Supplementary note: mutations at the interface between a nanobody and a DsrE family protein from Bacteroidota

The target is a DsrE family protein from Bacteroidota, and the sequence shown may be one domain of it.

Target sequence: MKKLVLFIALLLGCMFQTQAQALAQPEYNDPDKPTTIGIIISTNDEETIWNVMRFANYSIEWGNKVSIFLLGKGVEIEGLSQTNKDIKEQVDKYLDLDGTIYGCQVCFQSRKQTNKICKLGCIQDMYDVVKKNKVVLTF

Starting nanobody, numbered sequentially along the chain: QVQLQESGGGLVQPGGSLRLSCAASGTDVEYITMGWYRQAPGKERELVASITAQGKIKYAESVEGRFTISRDNVKNTLYLQMNSLKPEDTAMYYCRDAPRNSWGQGTQVTVSS

Structure prediction before any mutation:
Amino acid sequence: MKKLVLFIALLLGCMFQTQAQALAQPEYNDPDKPTTIGIIISTNDEETIWNVMRFANYSIEWGNKVSIFLLGKGVEIEGLSQTNKDIKEQVDKYLDLDGTIYGCQVCFQSRKQTNKICKLGCIQDMYDVVKKNKVVLTF
Amino acid sequence: QVQLQESGGGLVQPGGSLRLSCAASGTDVEYITMGWYRQAPGKERELVASITAQGKIKYAESVEGRFTISRDNVKNTLYLQMNSLKPEDTAMYYCRDAPRNSWGQGTQVTVSS
């Protein structure tokens, strides 16, 4: 009984594999399906940050999962959101949408910055943003 | 073309309940962020509740614990269950498809003593 069921399953698997190969397409390349997007921000340029945050929010609203890692100058988004209301609006929206955001702990410490917007992270968290997302963008 | 049809509004006494519905076509409520907004006379339109494709829910502070957003993916419909209604909940309520920035025509909710 178990050996017969295993043998039938192997035969059916081979037949379905042949047909599936003719029909299969890479899952992560389907533009109509949600994906996972990692974003590394290493600039303090206000125009770039504003547009990247707009893109991140738009991506979440389309059902994608977004993770951000703030590296180097990118950790300055905290301070920029205090003086730039357009950036603040987009950052607040990102947090309201439950977007994932990490900040380089060493980079915050070296700047003596407060942190109200992100989880403090290390090189492992940056690695995870890169490795565990299907699309990765750097700015 | 996205079409959003709100229904379920009406006149209700304080402490009462209403369930709003938003029937959607041309969009798929399961795969995008959907929201309920309201606008009282002389006030700005404000978020009441939103739900993301992953099921993350955000409520306005003024309605948390009283209102519940949900969706039925088979019917392609968004809901707002409103309990313990107060006069300050009186407003026109709108359904929104967030990424397309598409709105329904609204449904009036009036809470009067």

Structures and binding changes alike are computed, the changes coming from how a structure prediction model scores each variant's interface; nothing here is measured.

The first mutant carries proline 99 to serine. Each mutant is compared with the parent, meaning the best design so far, which at this point is the starting nanobody. Pro99 sits in CDR3, the third binding loop, where it packs against Glu61 and Trp62 on a helix of the target. A quick pass on this mutation suggests that it hurts predicted binding, and by a large margin, so the parent is kept. The model no longer places the serine mutant with confidence, which leaves no new contacts to read. Serine is smaller and more polar than proline and lacks its rigid ring, so a likely reason is the loss of a firm, nonpolar surface beside Trp62.

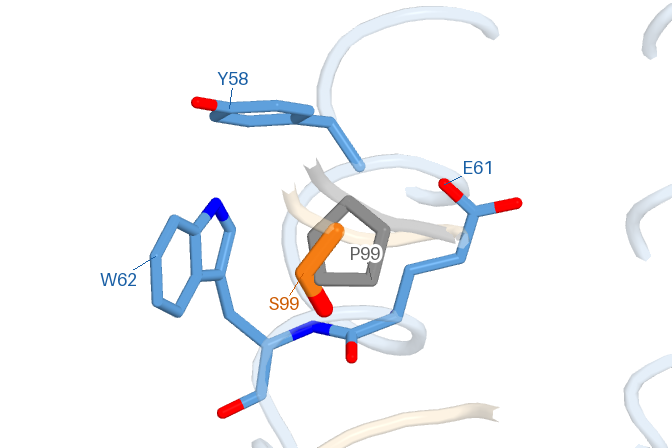
Proline 99 to serine laid onto the parent's pose, with the old side chain in gray, the new one in orange and the target's Tyr58, Glu61 and Trp62 in blue. Here and below, any dashes link polar atoms that lie close in one sampled model; a bond that most other predictions lack is treated as absent in the text.

The next mutant carries threonine 33 to isoleucine. Thr33 lies in CDR1, the first binding loop. In the parent its backbone hydrogen-bonds to the backbone of the target's Glu61, and the residue also packs against Glu61. Against the target, the mutant is a large predicted regression from the parent, which stays in place. Confidence in the docked arrangement is lost, so the fate of the backbone hydrogen bond cannot be read. Isoleucine is greasier and somewhat larger than threonine, but the contacts do not explain why that change should cost so much here.

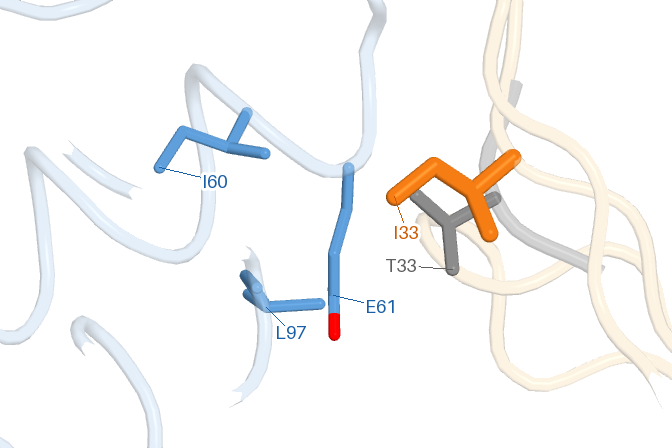
Threonine 33 to isoleucine, shown with the target's Ile60, Glu61 and Leu97.

Proline 99 to isoleucine returns to CDR3. The parent still has Pro99 against the target's Glu61 and Trp62. The predicted effect of the mutation on binding is unfavorable, and strongly so; the parent is unchanged. Again the model offers no placement it trusts. Isoleucine is nonpolar, as proline is, so greasiness alone does not seem to be enough at this position. What serine and isoleucine both lack is proline's ring, which restricts the backbone, and a loop shape that depends on it is a plausible reason.

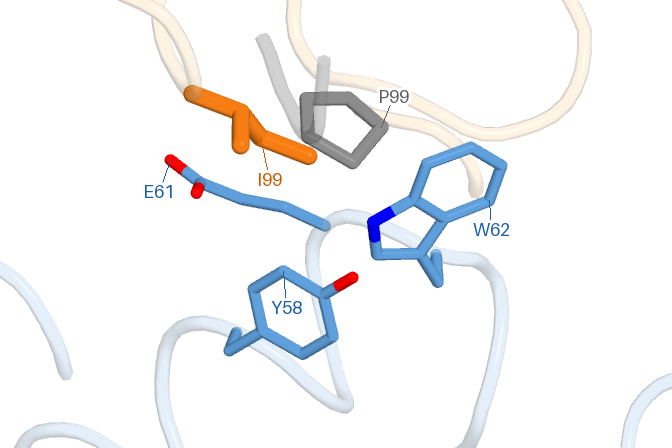
Proline 99 to isoleucine, shown with the target's Tyr58, Glu61 and Trp62.

Alanine 53 to lysine moves to CDR2, the second binding loop. In the parent, Ala53 is a small residue resting against the target's Gly63, in a loop just past the helix that holds Glu61 and Trp62. A quick pass on this mutation suggests that it hurts predicted binding, plainly though not drastically, and the parent is retained. The lysine keeps the contact with Gly63 and reaches Pro34 as well, while the neighboring Thr52 of the nanobody now packs on the target's Leu97. The contacts therefore look richer and do not explain the result. One possibility is that holding a long, flexible, charged chain in place costs more than the added packing returns.

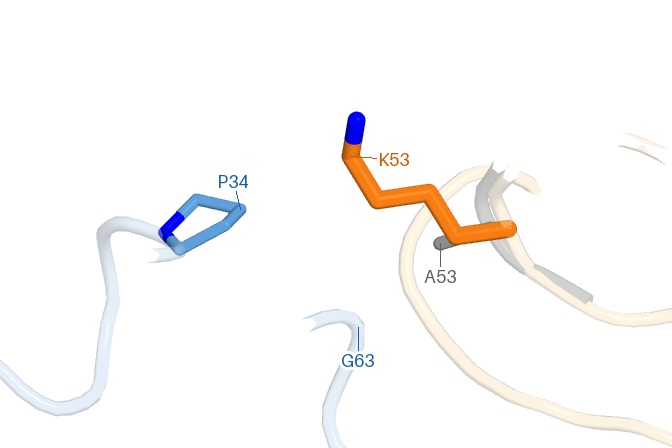
Alanine 53 to lysine, shown with the target's Pro34 and Gly63.

The next mutant carries threonine 33 to lysine. Thr33 of the parent still pairs backbone to backbone with the target's Glu61 and packs against it. Set against the target, this mutant is a large predicted regression from the parent, which is not replaced. No dependable arrangement of the two chains emerges. A positive charge close to the negative Glu61 might look attractive on paper, but the prediction gives no sign that charge can make up for whatever the longer side chain disturbs.

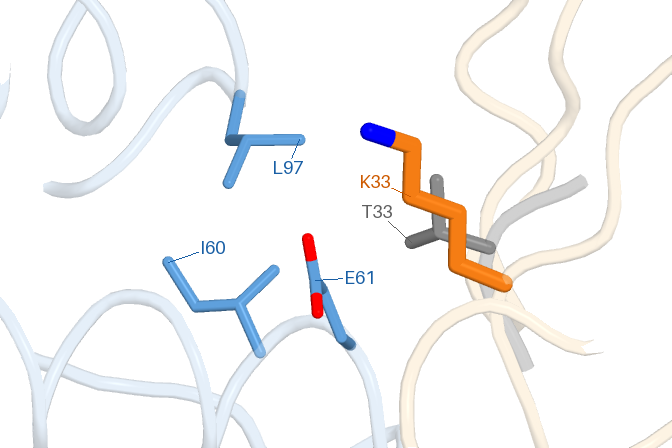
Threonine 33 to lysine, shown with the target's Ile60, Glu61 and Leu97.

Arginine 100 to leucine is again a CDR3 mutation. In the parent, Arg100 lies against the target's Trp62. The predicted effect on binding is unfavorable and large, and the parent remains. The leucine mutant has no confidently modelled interface. Leucine is shorter than arginine and carries no charge, so the likely loss is a long, positively charged group that can lie favorably against an aromatic ring.

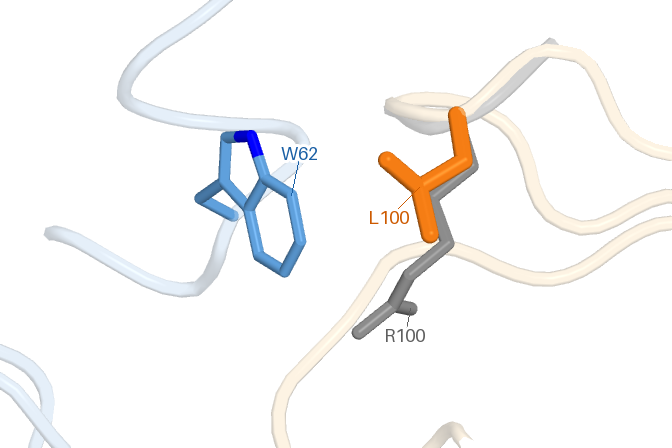
Arginine 100 to leucine, shown with the target's Trp62.

Proline 99 to tyrosine puts an aromatic side chain where the parent's proline meets the target's Glu61 and Trp62. A quick pass on this mutation suggests that it hurts predicted binding severely, and the parent stays. The model cannot settle on a position for the mutant. Tyrosine could in principle stack on a tryptophan, yet it fares as poorly in the prediction as the small polar serine and the greasy isoleucine. That pattern fits a need for proline itself, probably for its rigidity.

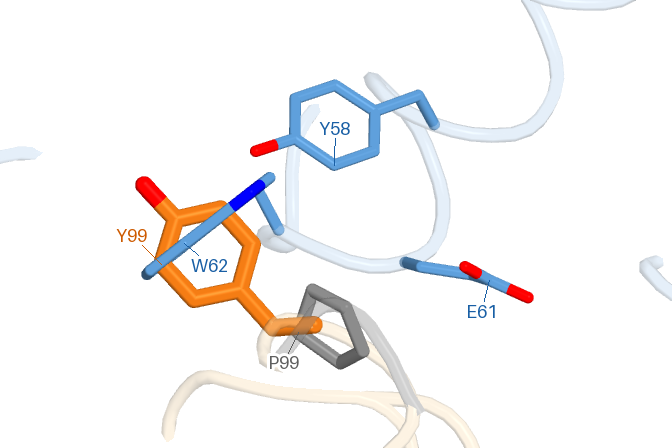
Proline 99 to tyrosine laid onto the parent's pose, shown with the target's Tyr58, Glu61 and Trp62.

Alanine 98 to lysine affects the residue just before that proline. In the parent, Ala98 packs its small side chain against the target's Glu61. Against the target, the mutant is a large predicted regression, and the parent is kept. The modelled interface loses its definition. Lysine's charge is opposite to that of Glu61, so the charges do not account for the drop; the more likely reason is size, with a long chain put where a methyl group sat close to the helix.

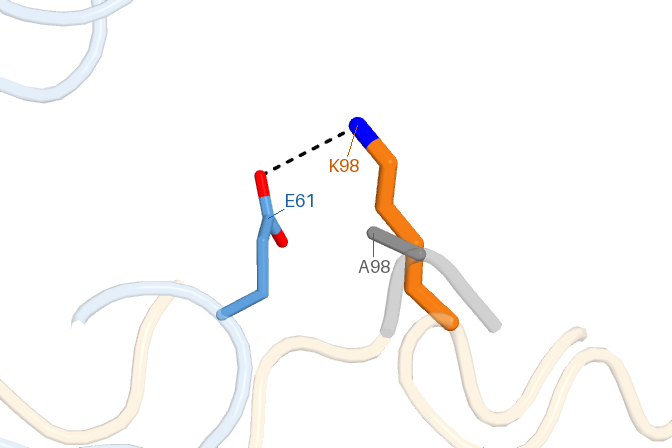
Alanine 98 to lysine, shown with the target's Glu61.

Threonine 33 to leucine is a further mutation at the CDR1 position whose backbone bonds to that of the target's Glu61. The parent's threonine makes that bond and packs on Glu61, but does not touch Leu97. The predicted effect on binding is favorable, a plain gain, and the leucine mutant becomes the parent. Leu33 keeps the backbone hydrogen bond and the packing on Glu61, and adds a contact with the target's Leu97. Nonpolar packing between the two leucines is the likely source of the gain. Isoleucine, of the same size and similar greasiness, does not share it, and the contacts do not show why.

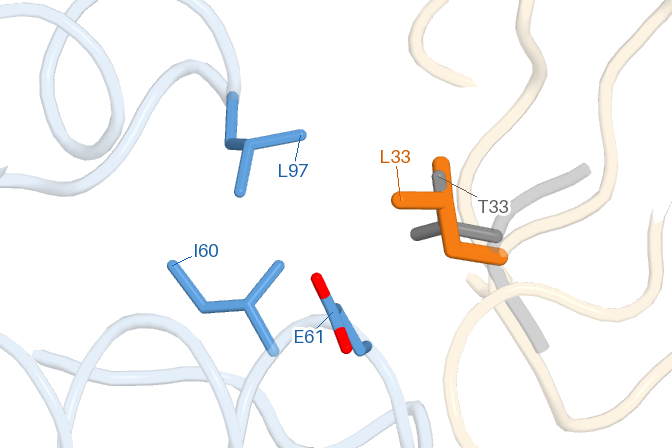
Threonine 33 to leucine, shown with the target's Ile60, Glu61 and Leu97.

Lysine 56 to glutamate is made on the parent that now carries Leu33. Lys56, in CDR2, packs against the target's Asp98, which sits in a loop. A quick pass on this mutation suggests that it plainly hurts predicted binding, so the Leu33 parent stands. Glutamate now lies close to Asp98 with the same negative charge. Repulsion between the two, in place of a favorable pairing of opposite charges, is the simplest explanation.

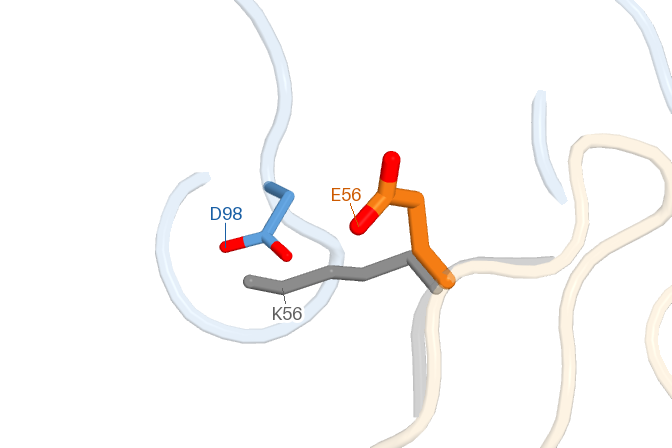
Lysine 56 to glutamate, shown with the target's Asp98.

Threonine 52 to valine is also in CDR2. In the parent, Thr52 makes only marginal contact with the target's Leu97. Against the target, the mutant is a plain predicted regression, and the parent does not change. Val52 grazes Ile60 and Gly63 instead, while Leu33 loses its packing on Leu97 and Ala98 loses its packing on Glu61. The likely reason is indirect: a small change of shape at a peripheral residue comes with weaker contacts at more important ones.

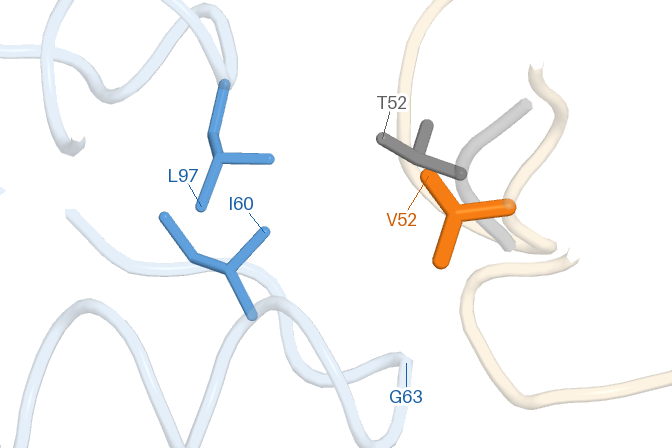
Threonine 52 to valine, shown with the target's Ile60, Gly63 and Leu97.

Threonine 52 to phenylalanine places a large aromatic side chain at the same position, where the parent's threonine only just reaches the target's Leu97. The predicted effect on binding is null, about level with the parent, which is retained. Phe52 packs well on Ile60 and Leu97, and Tyr31 of the nanobody now packs on the target's Lys33. In exchange, Leu33 no longer packs on Leu97, and Lys58 gives up its salt bridge with Asp96 for a hydrogen bond to that residue's backbone and packing on Asp98. New contacts and lost ones appear to offset each other.

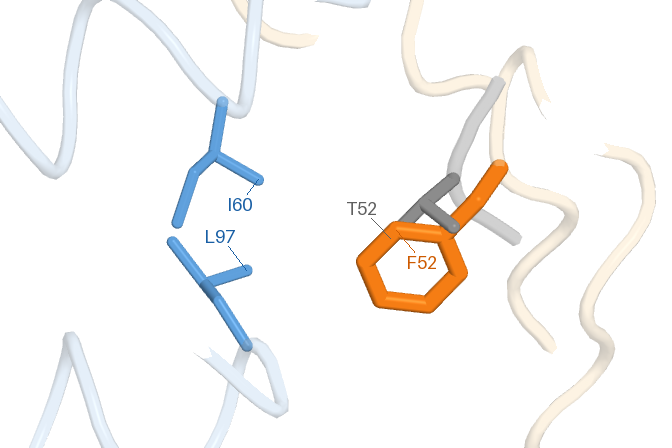
Threonine 52 to phenylalanine, shown with the target's Ile60 and Leu97.

Lysine 56 to tryptophan returns to the CDR2 residue that packs on the target's Asp98 in the parent. A quick pass on this mutation suggests that it helps predicted binding, by a plain margin, and the mutant becomes the parent, now carrying both Leu33 and Trp56. The tryptophan side chain keeps the contact with Asp98, packs on Leu97 and hydrogen-bonds to the backbone of Asp96. A broad aromatic surface that can also hydrogen-bond probably suits this mixed patch, where a greasy leucine lies between two acidic residues.

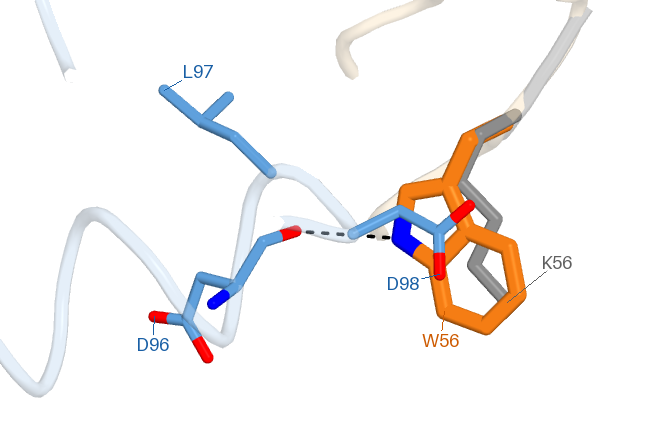
Lysine 56 to tryptophan, shown with the target's Asp96, Leu97 and Asp98.

Leucine 33 to phenylalanine alters a residue carried forward earlier. In the parent, Leu33 bonds through its backbone to the backbone of the target's Glu61 and packs on Glu61 and Leu97. Against the target, the mutant is a large predicted regression, and the parent keeps its leucine. No trustworthy pose is found. Phenylalanine is nonpolar too, but its ring is bulkier, so a space too tight for it is a reasonable guess.

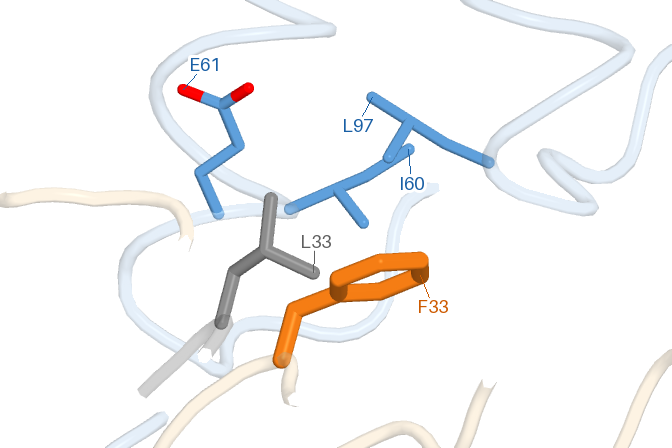
Leucine 33 to phenylalanine, shown with the target's Ile60, Glu61 and Leu97.

Lysine 58 to arginine swaps one positively charged CDR2 residue for another. In the parent, Lys58 packs on the target's Asp96 and forms a salt bridge with it. The predicted effect on binding is unfavorable, a plain loss, and the parent is kept. Arg58 makes the same packing contact and the same salt bridge, so the contacts do not explain the result. Arginine's larger, flatter charged group may simply fit less well.

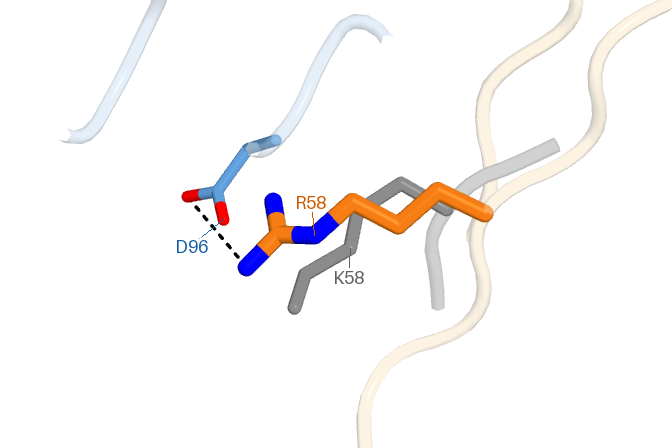
Lysine 58 to arginine, shown with the target's Asp96.

Tyrosine 31 to valine lies in CDR1. In the parent, Tyr31 hydrogen-bonds to the target's Lys33 and packs on Lys33 and Pro34, in a loop of the target. A quick pass on this mutation suggests that it hurts predicted binding by a large margin, and the parent remains. Val31 has only glancing contact with Trp62 and Gly63. Valine has neither a hydroxyl group nor an aromatic ring, so the loss of the hydrogen bond and the packing on that loop is the likely cause.

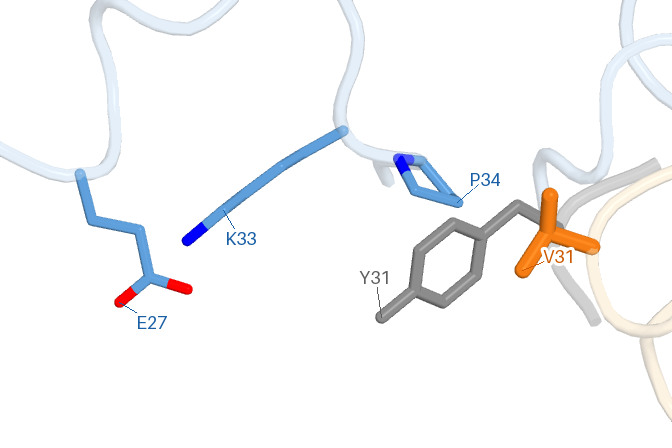
Tyrosine 31 to valine, shown with the target's Glu27, Lys33 and Pro34.

Alanine 98 to arginine is a mutation at the small CDR3 residue that packs on the target's Glu61 in the parent. Against the target, the mutant is a large predicted regression, and the parent stands. Arg98 still packs on Glu61 and gains a salt bridge with it, but it also brings its positive charge close to the target's Lys93. That repulsion, together with the bulk of the side chain, may outweigh the salt bridge; lysine at this position fares just as badly in the prediction.

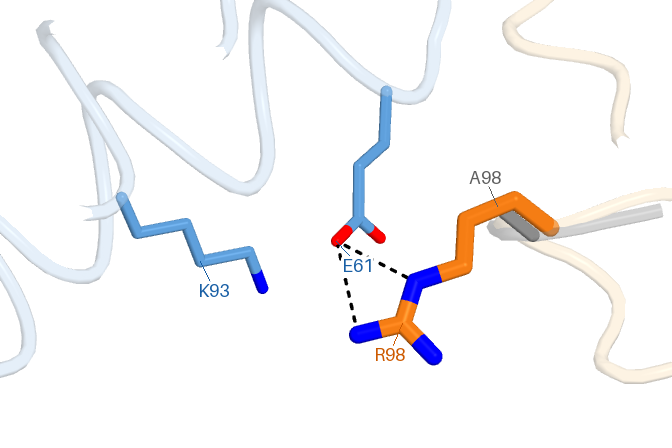
Alanine 98 to arginine, shown with the target's Glu61 and Lys93.

The best design overall is thus the starting nanobody with threonine 33 to leucine and lysine 56 to tryptophan. It is predicted to bind far better than the start, with a confidently modelled interface.

Final nanobody sequence: QVQLQESGGGLVQPGGSLRLSCAASGTDVEYILMGWYRQAPGKERELVASITAQGWIKYAESVEGRFTISRDNVKNTLYLQMNSLKPEDTAMYYCRDAPRNSWGQGTQVTVSS

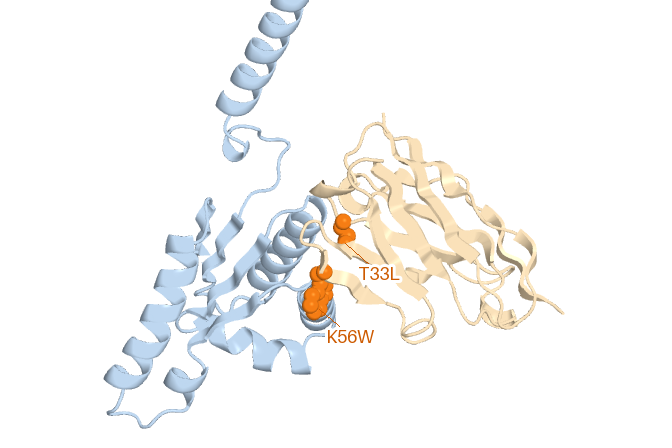
The whole final complex, with the target in pale blue, the nanobody in pale orange and the side chains that differ from the start as orange spheres.

Taken together, the predictions favor a binder that grips the target's helix at Glu61 and Trp62 and also reaches the neighboring patch of Asp96, Leu97 and Asp98. Position 33 is best served by leucine, which adds nonpolar packing on Leu97 while its backbone bonds to that of Glu61; isoleucine, lysine and phenylalanine are all disfavored there, so greasiness alone is not a sufficient guide. Position 56 favors tryptophan over lysine, and a negative charge is best avoided beside Asp98. Position 58 favors lysine over arginine, although both pair with Asp96.

In CDR3, the predictions favor keeping proline at 99, where small polar, greasy and aromatic replacements all do badly, and keeping alanine at 98, where long positive side chains do badly even with Glu61 close by. Arginine at 100 is preferred to leucine against Trp62. Tyrosine at 31 appears valuable for its hold on Lys33 and Pro34, though valine is the only alternative examined. Alanine at 53 is preferred to lysine beside Gly63. Position 52 is more forgiving: phenylalanine is neutral and valine unfavorable, and both come with the loss of Leu33's packing on Leu97. The broader lesson is that an added contact, even a salt bridge, is predicted to help only when the contacts around it survive and the side chain fits the space.